Variants of a minibinder against an isochorismatase-like domain-containing protein

The target is an isochorismatase-like domain-containing protein from Mesangiospermae.

Target sequence: MASSTAMLVIDMQNDFILPDAPMRVDGGEAIVSNVIKAVSVARERGILVIWVVREHDRAGRDVELFRRHLYASGNGPTTKGTKGAELIDGLVPKEGEYKLVKTRFSAFFDTHLNSLLQSNGIKSLVVVGVQTPNCIRQTVFDAVALNYLPVTVIVDATAAKTPEVHAANIFDMKNIGVETVTLEAWCCPDA

Starting binder sequence: SRELIRAQERYLAYLQRKLAELNNGQMPDDEEKHGISQADFREFAQMMIAAYKRMIAEQKAAQ

Predicted complex (target, then binder):
């Protein structure tokens, strides 16, 4: 019963989502309930859920150079082992699901995501999480470049800081063949 | 939770305001600097408003 589809749940971590988060994505809190629902539906359908998280060395030795200053005190965003790096409440990995740690925008960059997907016979992807203009965008563009088809972005289970930034990036993804659908449309395809 | 619903309501209100501005001719052409046309943004905003209304209704029913 293994599906050829995987769901990537990207960066739904306390340091990106919570109201007082140091790297808050302003639209992120609003989509939490839809991300929870998307994961529940993925599980019902036998879709492989991959939890993509950003985690960094507390000295900032593995961050992009433009961000390194955030780690000077040893407590930068999403430092491994901190509450900030943990998934937000309501998103709990289950046995058989995979946690993928990344240190860059793309979940594919310098990770074994592609080999994990290939070894599980995955050919198509569904993407939820934050943030549309960077981690979502770069992961989706890499997925298209790697010939995953379809690549689907659930537009009300992804977010950016503003609706305008979100819309612009969704349309850029549409222009490279990404399926962009609401959660309702994805959950109820016969409607 | 109530904080989640408030976040959803703020986002919905933002979308509704932007659509109203567009429909009243109050969004200048430089909104296209974000890389989408006014017509495409209108279509997207209408879809998202419906989605957020549904999301909020589901959250209120679950309380």
């Amino acid at each position: 019963m293994a599906s050829s589809t995987a769901m990537l749940v990207i960066d739904m971590q306390n340091d990106f989502i919570l109201p007082d988060a140091p790297m808050r994505v302003d639209g992120g809190e609003a989509i939490v309930s839809n991300v929870i629902k998307a994961v529940s539906v993925a599980r019902e359908r036998g879709i492989l859920v991959i939890w993509v998280v950003r985690e960094h060395d507390r000295a900032g030795r593995d961050v992009e150079l433009f961000r390194r200053h955030l780690y000077a005190s040893g407590n930068g965003p999403t430092t491994k082992g901190t509450k900030g790096a943990e998934l937000i409440d309501g998103l709990v990995p289950k046995e058989g699901e995979y946690k993928l740690v990344k240190t860059r925008f793309s979940a594919f960059f310098d990770t074994h995501l592609n080999s994990l997907l290939q070894s599980n016979g995955i050919k198509s992807l569904v993407v939820v999480g934050v943030q549309t203009p960077n981690c979502i965008r770069q992961t989706v563009f890499d997925a298209v470049a790697l010939n995953y088809l379809p690549v689907t972005v659930i537009v009300d289970a992804t977010a950016a800081k503003t609706p305008e930034v979100h819309a612009a990036n969704i349309f850029d993804m549409k222009n490279i063949g990404v399926e962009t659908v609401t959660l309702e449309a994805w959950c109820c395809p016969d409607a | 939770s109530r904080e989640l619903i408030r976040a959803q309501e703020r986002y919905l209100a933002y979308l509704q305001r932007k659509l109203a501005e567009l429909n009243n001719g109050q969004m200048p052409d430089d909104e296209e600097k974000h890389g989408i046309s006014q017509a495409d943004f209108r279509e997207f905003a209408q879809m998202m408003i419906a989605a957020y209304k549904r999301m909020i209704a589901e959250q209120k029913a679950a309380q």

All structures and effects on binding described here are computed by a predictive model, and none is measured.

1. The mutation Ala45→Leu, in the binder's third helix, ranks about the same as the starting design, which remains the running best. Alanine has no steady contact with the target, and the longer leucine only grazes target Pro163. Elsewhere a contact with target Thr162 appears while others fade, so the added hydrophobic bulk seems to bring no net benefit.

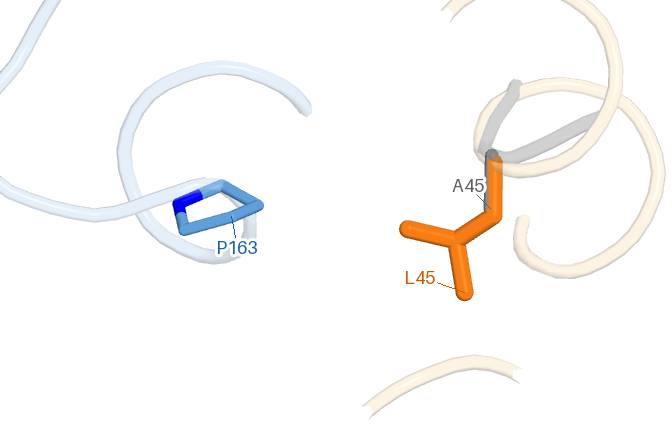
Binder Ala45→Leu beside target Pro163, with the old side chain in gray, the new one in orange and the target in blue. In every panel, a dashed line is a polar contact in that particular model; the text follows the consensus of the predictions, so the two can differ.

2. Tyr14→Glu, in the binder's first helix, is expected to enhance affinity, and this mutant becomes the running best. Tyrosine lies against target Pro163 and Glu164 and hydrogen-bonds to the latter. Glutamate keeps the proline contact, gives up the hydrogen bond and brings a negative charge near Glu164. Such an exchange would ordinarily look unfavorable, and the contacts do not explain the gain.

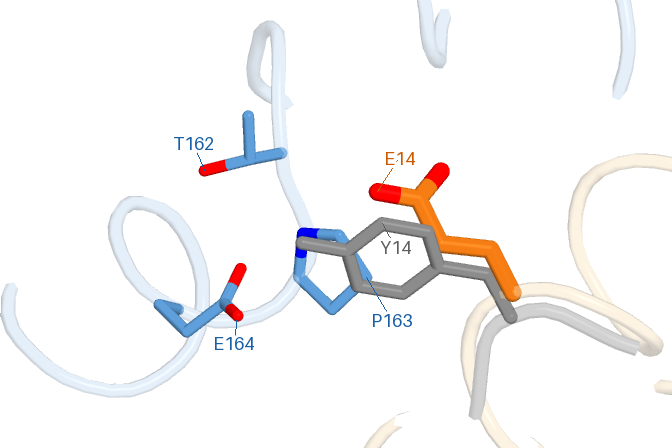
Binder Tyr14→Glu with target Thr162, Pro163 and Glu164.

3. The third-helix double mutant Tyr52→Phe, Met55→Ser ranks better, and both mutations are carried forward. Without its hydroxyl, the ring still meets target Ala30 and now also touches Asp156. Serine replaces methionine's packing against target Asn34 with a hydrogen bond, a natural match for an amide. Binder Gln8 also switches a hydrogen bond from target Ser33 to Asn34, and binder Arg10 leaves target Arg24 for a salt bridge with Glu29. The like charges of binder Glu14 and target Glu164 are no longer close. Better polar pairing may contribute, but neither mutation can be credited alone.

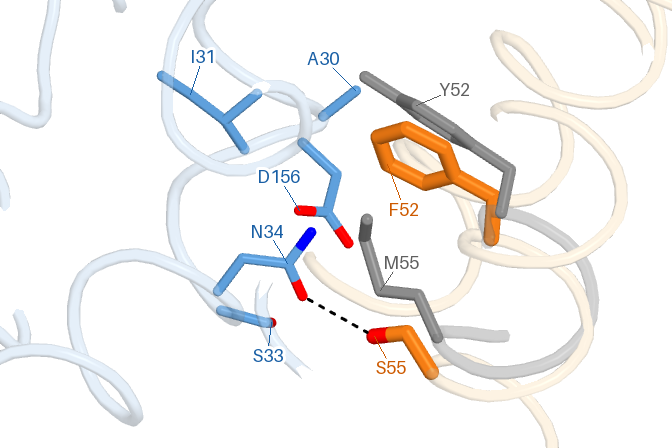
Binder Tyr52→Phe and Met55→Ser with target Ala30, Ser33, Asn34 and Asp156.

4. Asp40→Asn, in the third helix, leaves the ranking essentially unchanged and is not kept. Acid and amide are similar in size, and both rest against target Phe171. The negative charge therefore appears to matter little beside this aromatic ring.

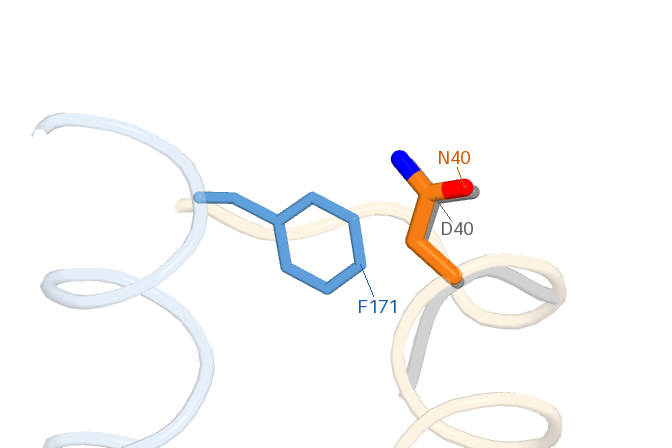
Binder Asp40→Asn beside target Phe171.

5. With Phe44→Lys and Phe52→Leu together in the third helix, the mutant ranks far worse than the running best. Binder Phe44 normally sits among target His166, Ala167, Ile170 and Phe171, while binder Phe52 spans target Ala30 and Asp156. The mutant cannot be placed reliably on the target, so its contacts are unknown. Putting a charge into a largely nonpolar patch is a plausible cause, although the loss of the ring at position 52 may share the blame.

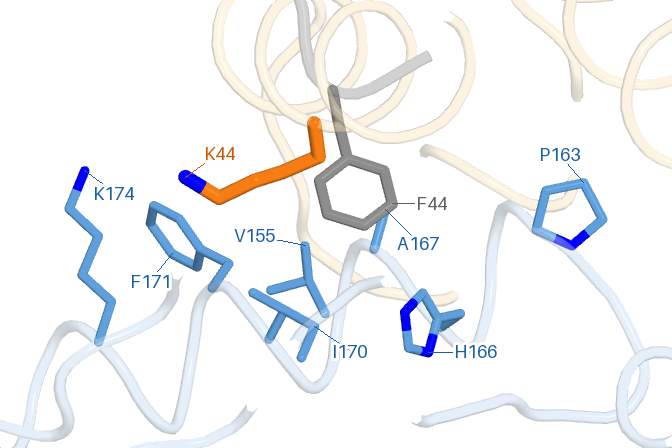
Binder Phe44→Lys with target residues including His166, Ala167, Ile170 and Phe171.

6. Met48→Trp, midway along the third helix, is expected to reduce affinity greatly. Methionine lies against target Val155 and Asp156. Tryptophan keeps Asp156 but leaves Val155, reaching toward Pro163 and His166 instead. The rigid indole probably fits this space less well than a slender, flexible chain does, and its new contacts do not compensate.

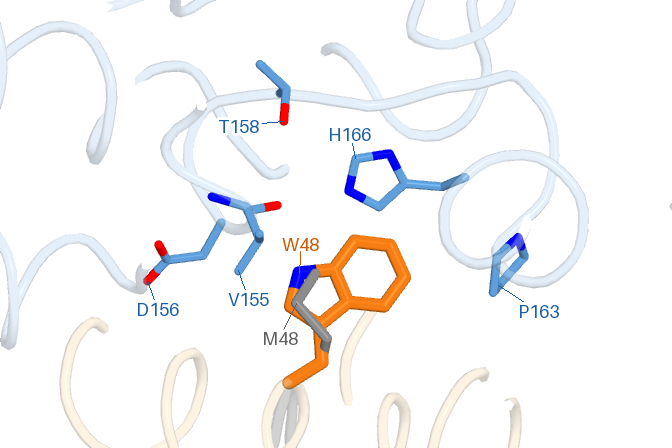
Binder Met48→Trp with target Val155, Asp156, Pro163 and His166.

7. Combining Ile36→Tyr, in the loop before the third helix, with Phe52→Arg gives a mutant that ranks far worse. Isoleucine covers target Ala167, Ala168 and Phe171, whereas tyrosine misses Ala167. Arginine hydrogen-bonds to the backbone of target Ala30 but gives up the ring's packing on Ala30 and Asp156, and binder Gln8 loses its hydrogen bonds to target Ala30 and Asn34. Poorer packing at either site or the disturbed polar network could be responsible.

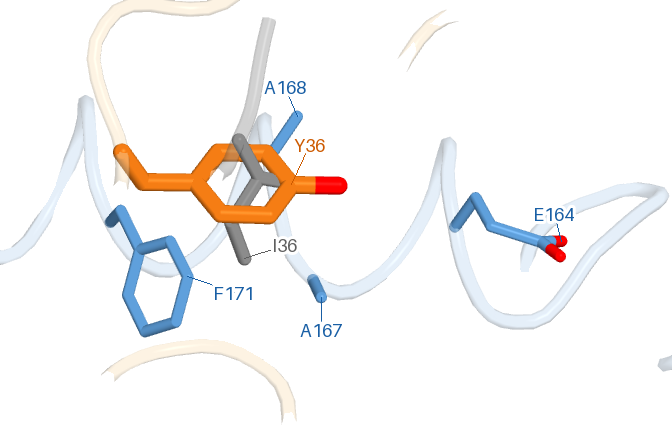
Binder Ile36→Tyr with target Glu164, Ala167, Ala168 and Phe171.

8. The Met48→Val mutant ranks worse, and methionine stays. The short, branched valine scarcely reaches target Val155 and no longer meets Asp156. In the first helix, binder Gln8 loses its hydrogen bonds and binder Tyr11 parts from target Pro163. Taken with the tryptophan mutant, this suggests that position 48 needs reach without much bulk.

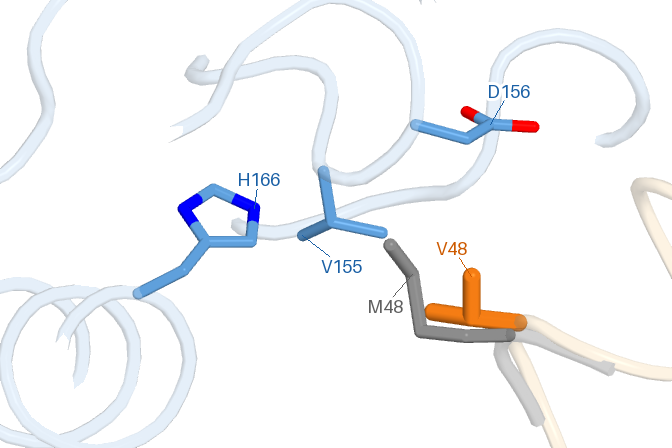
Binder Met48→Val with target Val155, Asp156 and His166.

9. Leu4→Tyr in the first helix and Arg54→Lys in the third together leave predicted affinity about where it was, and neither is kept. Tyrosine retains leucine's contact with target Val32, adds Glu29 and hydrogen-bonds to the backbone of Asp89. Lysine preserves arginine's salt bridge with target Glu184. Unless the two mutations offset each other, the extra contacts near the binder's N-terminus seem to be worth little.

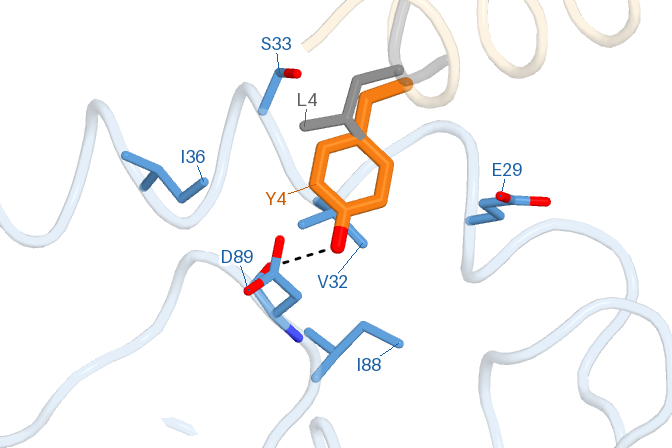
Binder Leu4→Tyr with target residues including Glu29, Val32 and Asp89.

10. Asp40→Tyr ranks level with the running best, so aspartate remains. Tyrosine still touches target Phe171 and also reaches Ala167, hydrogen-bonding to its backbone. Meanwhile binder Met47 gains contact with target Val155, and binder Phe44 loses contact with Phe171. Gains and losses may cancel, or, as the asparagine mutant also suggests, this position may simply be tolerant.

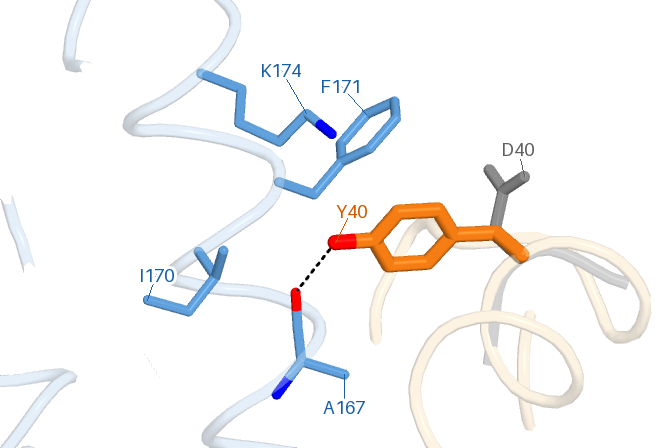
Binder Asp40→Tyr with target Ala167, Ile170, Phe171 and Lys174.

11. The first-helix pair Leu4→Arg and Gln8→Met makes no clear difference to the ranking and is set aside. Arginine stays on target Val32 and adds a hydrogen bond to the Asp89 backbone. Methionine lies against target Ala30 and Ser33 but lacks glutamine's hydrogen bonds to Ala30 and Asn34. Those bonds appear replaceable here, though the arginine could be masking a cost.

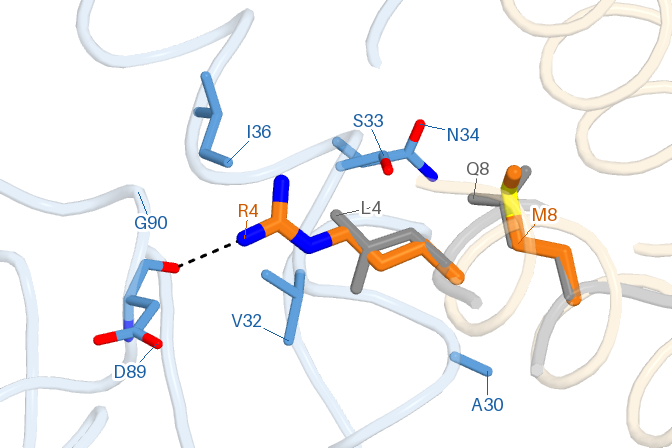
Binder Leu4→Arg and Gln8→Met with target Ala30, Val32, Ser33, Asn34 and Asp89.

12. For Gln8→Tyr alone, a large reduction in affinity is expected. Tyrosine spreads over target Ala30, Ser33 and Asn34 and still hydrogen-bonds to Asn34, but glutamine's bond to the Ala30 backbone is gone. Because the preceding mutant also lacks that bond and holds its rank, the likelier difficulty is fitting a broad, stiff ring against this target helix.

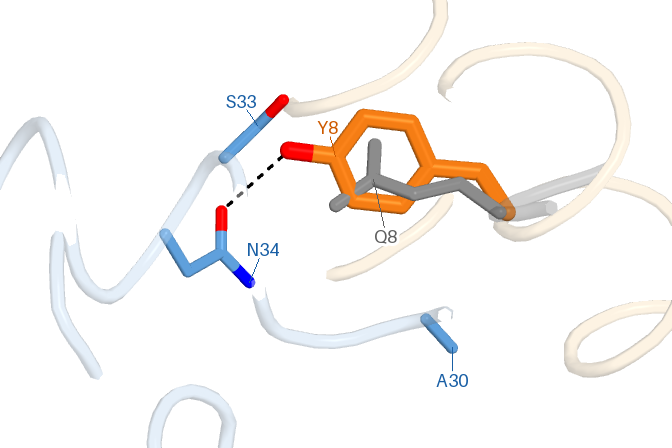
Binder Gln8→Tyr with target Ala30, Ser33 and Asn34.

13. Asp30→Leu, in the binder's second helix, ranks better and joins the running best. Aspartate makes no lasting contact with the target, and leucine only brushes target Glu164. Elsewhere binder Met47 gains target Val155, while binder Tyr11 loses Pro163. These small shifts do not clearly account for the result. Removing a negative charge near Glu164 may help, as may leucine's greater preference for a helix.

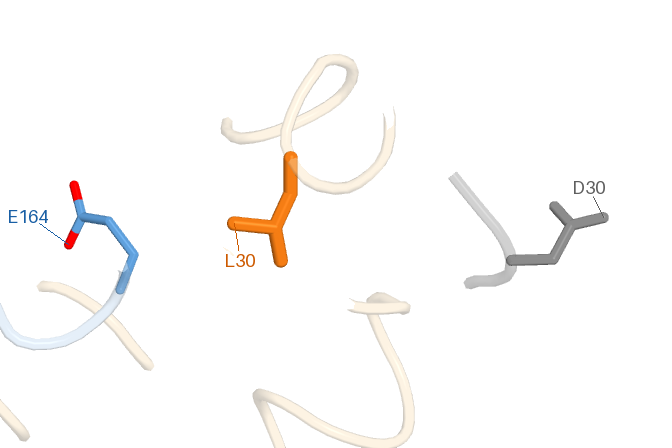
Binder Asp30→Leu near target Glu164, with the old binder laid onto the new pose.

14. Leu4→Gln is expected to leave affinity much the same, and leucine is retained. The side chain's contact moves from target Val32 to the neighboring Ser33. This single mutation supports what the double mutants suggest, that position 4 accepts quite different chemistries.

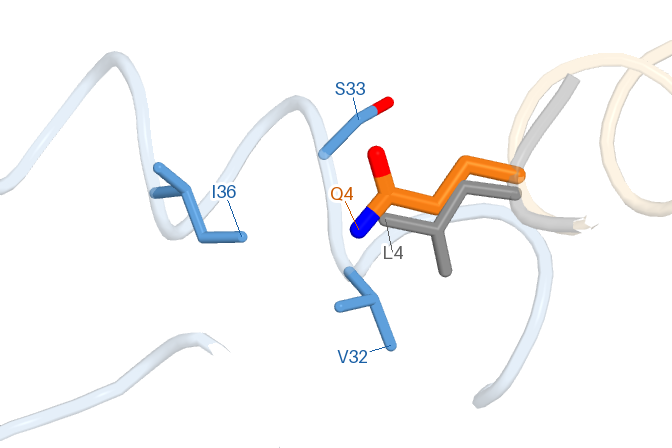
Binder Leu4→Gln with target Val32, Ser33 and Ile36.

15. The charge reversal Arg10→Glu, in the first helix, ranks about the same as the running best and is not adopted. The salt bridge with target Glu29 disappears, glutamate finds no steady partner, and binder Met47 loses its contact with target Val155. The bridge apparently contributes little, as is common for ion pairs that water can reach.

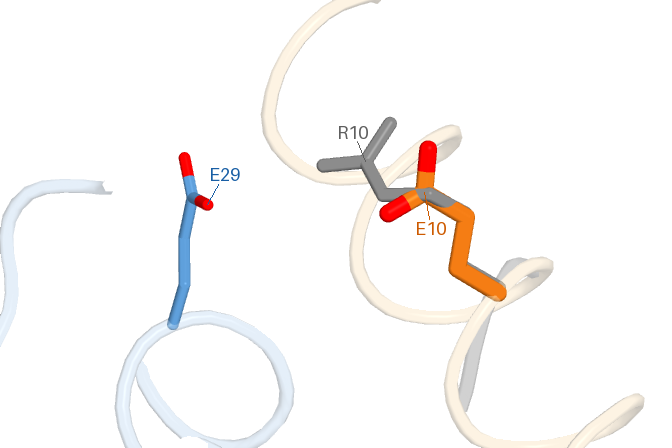
Binder Arg10→Glu with target Glu29.

The best design overall is mutant 13, which carries Tyr14→Glu, Asp30→Leu, Tyr52→Phe and Met55→Ser. It ranks far better than the start, and its interface is predicted with confidence.

Final binder sequence: SRELIRAQERYLAELQRKLAELNNGQMPDLEEKHGISQADFREFAQMMIAAFKRSIAEQKAAQ

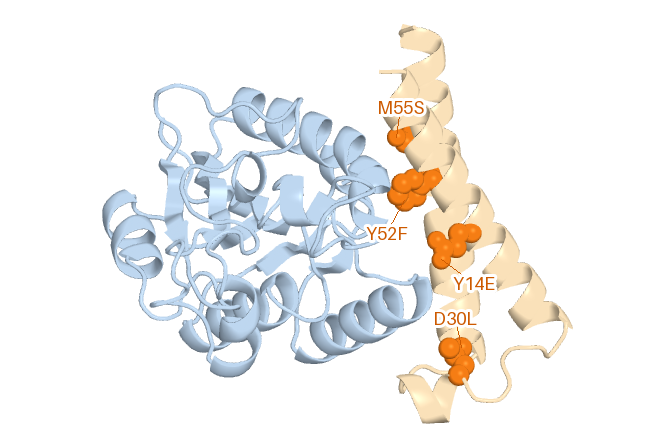
The whole final complex, with the target in pale blue, the binder in pale orange and the side chains that differ from the start as orange spheres.

Against this target, the predictions favor a binder with well-fitted nonpolar side chains along its third helix and the preceding loop. Binder Ile36, Phe41 and Phe44 cover the target helix from Pro163 to Phe171, binder Met48 reaches target Val155 and Asp156, and binder Phe52 bridges target Ala30 and Asp156. The evidence is cleanest at position 48, where flexible methionine outranks both a larger and a smaller residue. Support for isoleucine at 36 and phenylalanine at 44 and 52 comes from double mutants, and Phe41 is untested.

Around this core, the favored design offers target Asn34 modestly sized polar partners, Gln8 and Ser55. It also has glutamate at 14 and leucine at 30, each beneficial as a single mutation for uncertain reasons. Binder Lys18, Arg54 and Glu58 pair with target Glu164, Glu184 and Lys37 respectively, though no mutant removes these charges. Binder positions 4, 10 and 40 tolerate every replacement tried, as does 45. The predictions argue against bulky rings at 8 and 48, against shortening 48 and, less certainly, against positive charges in place of the phenylalanines at 44 and 52.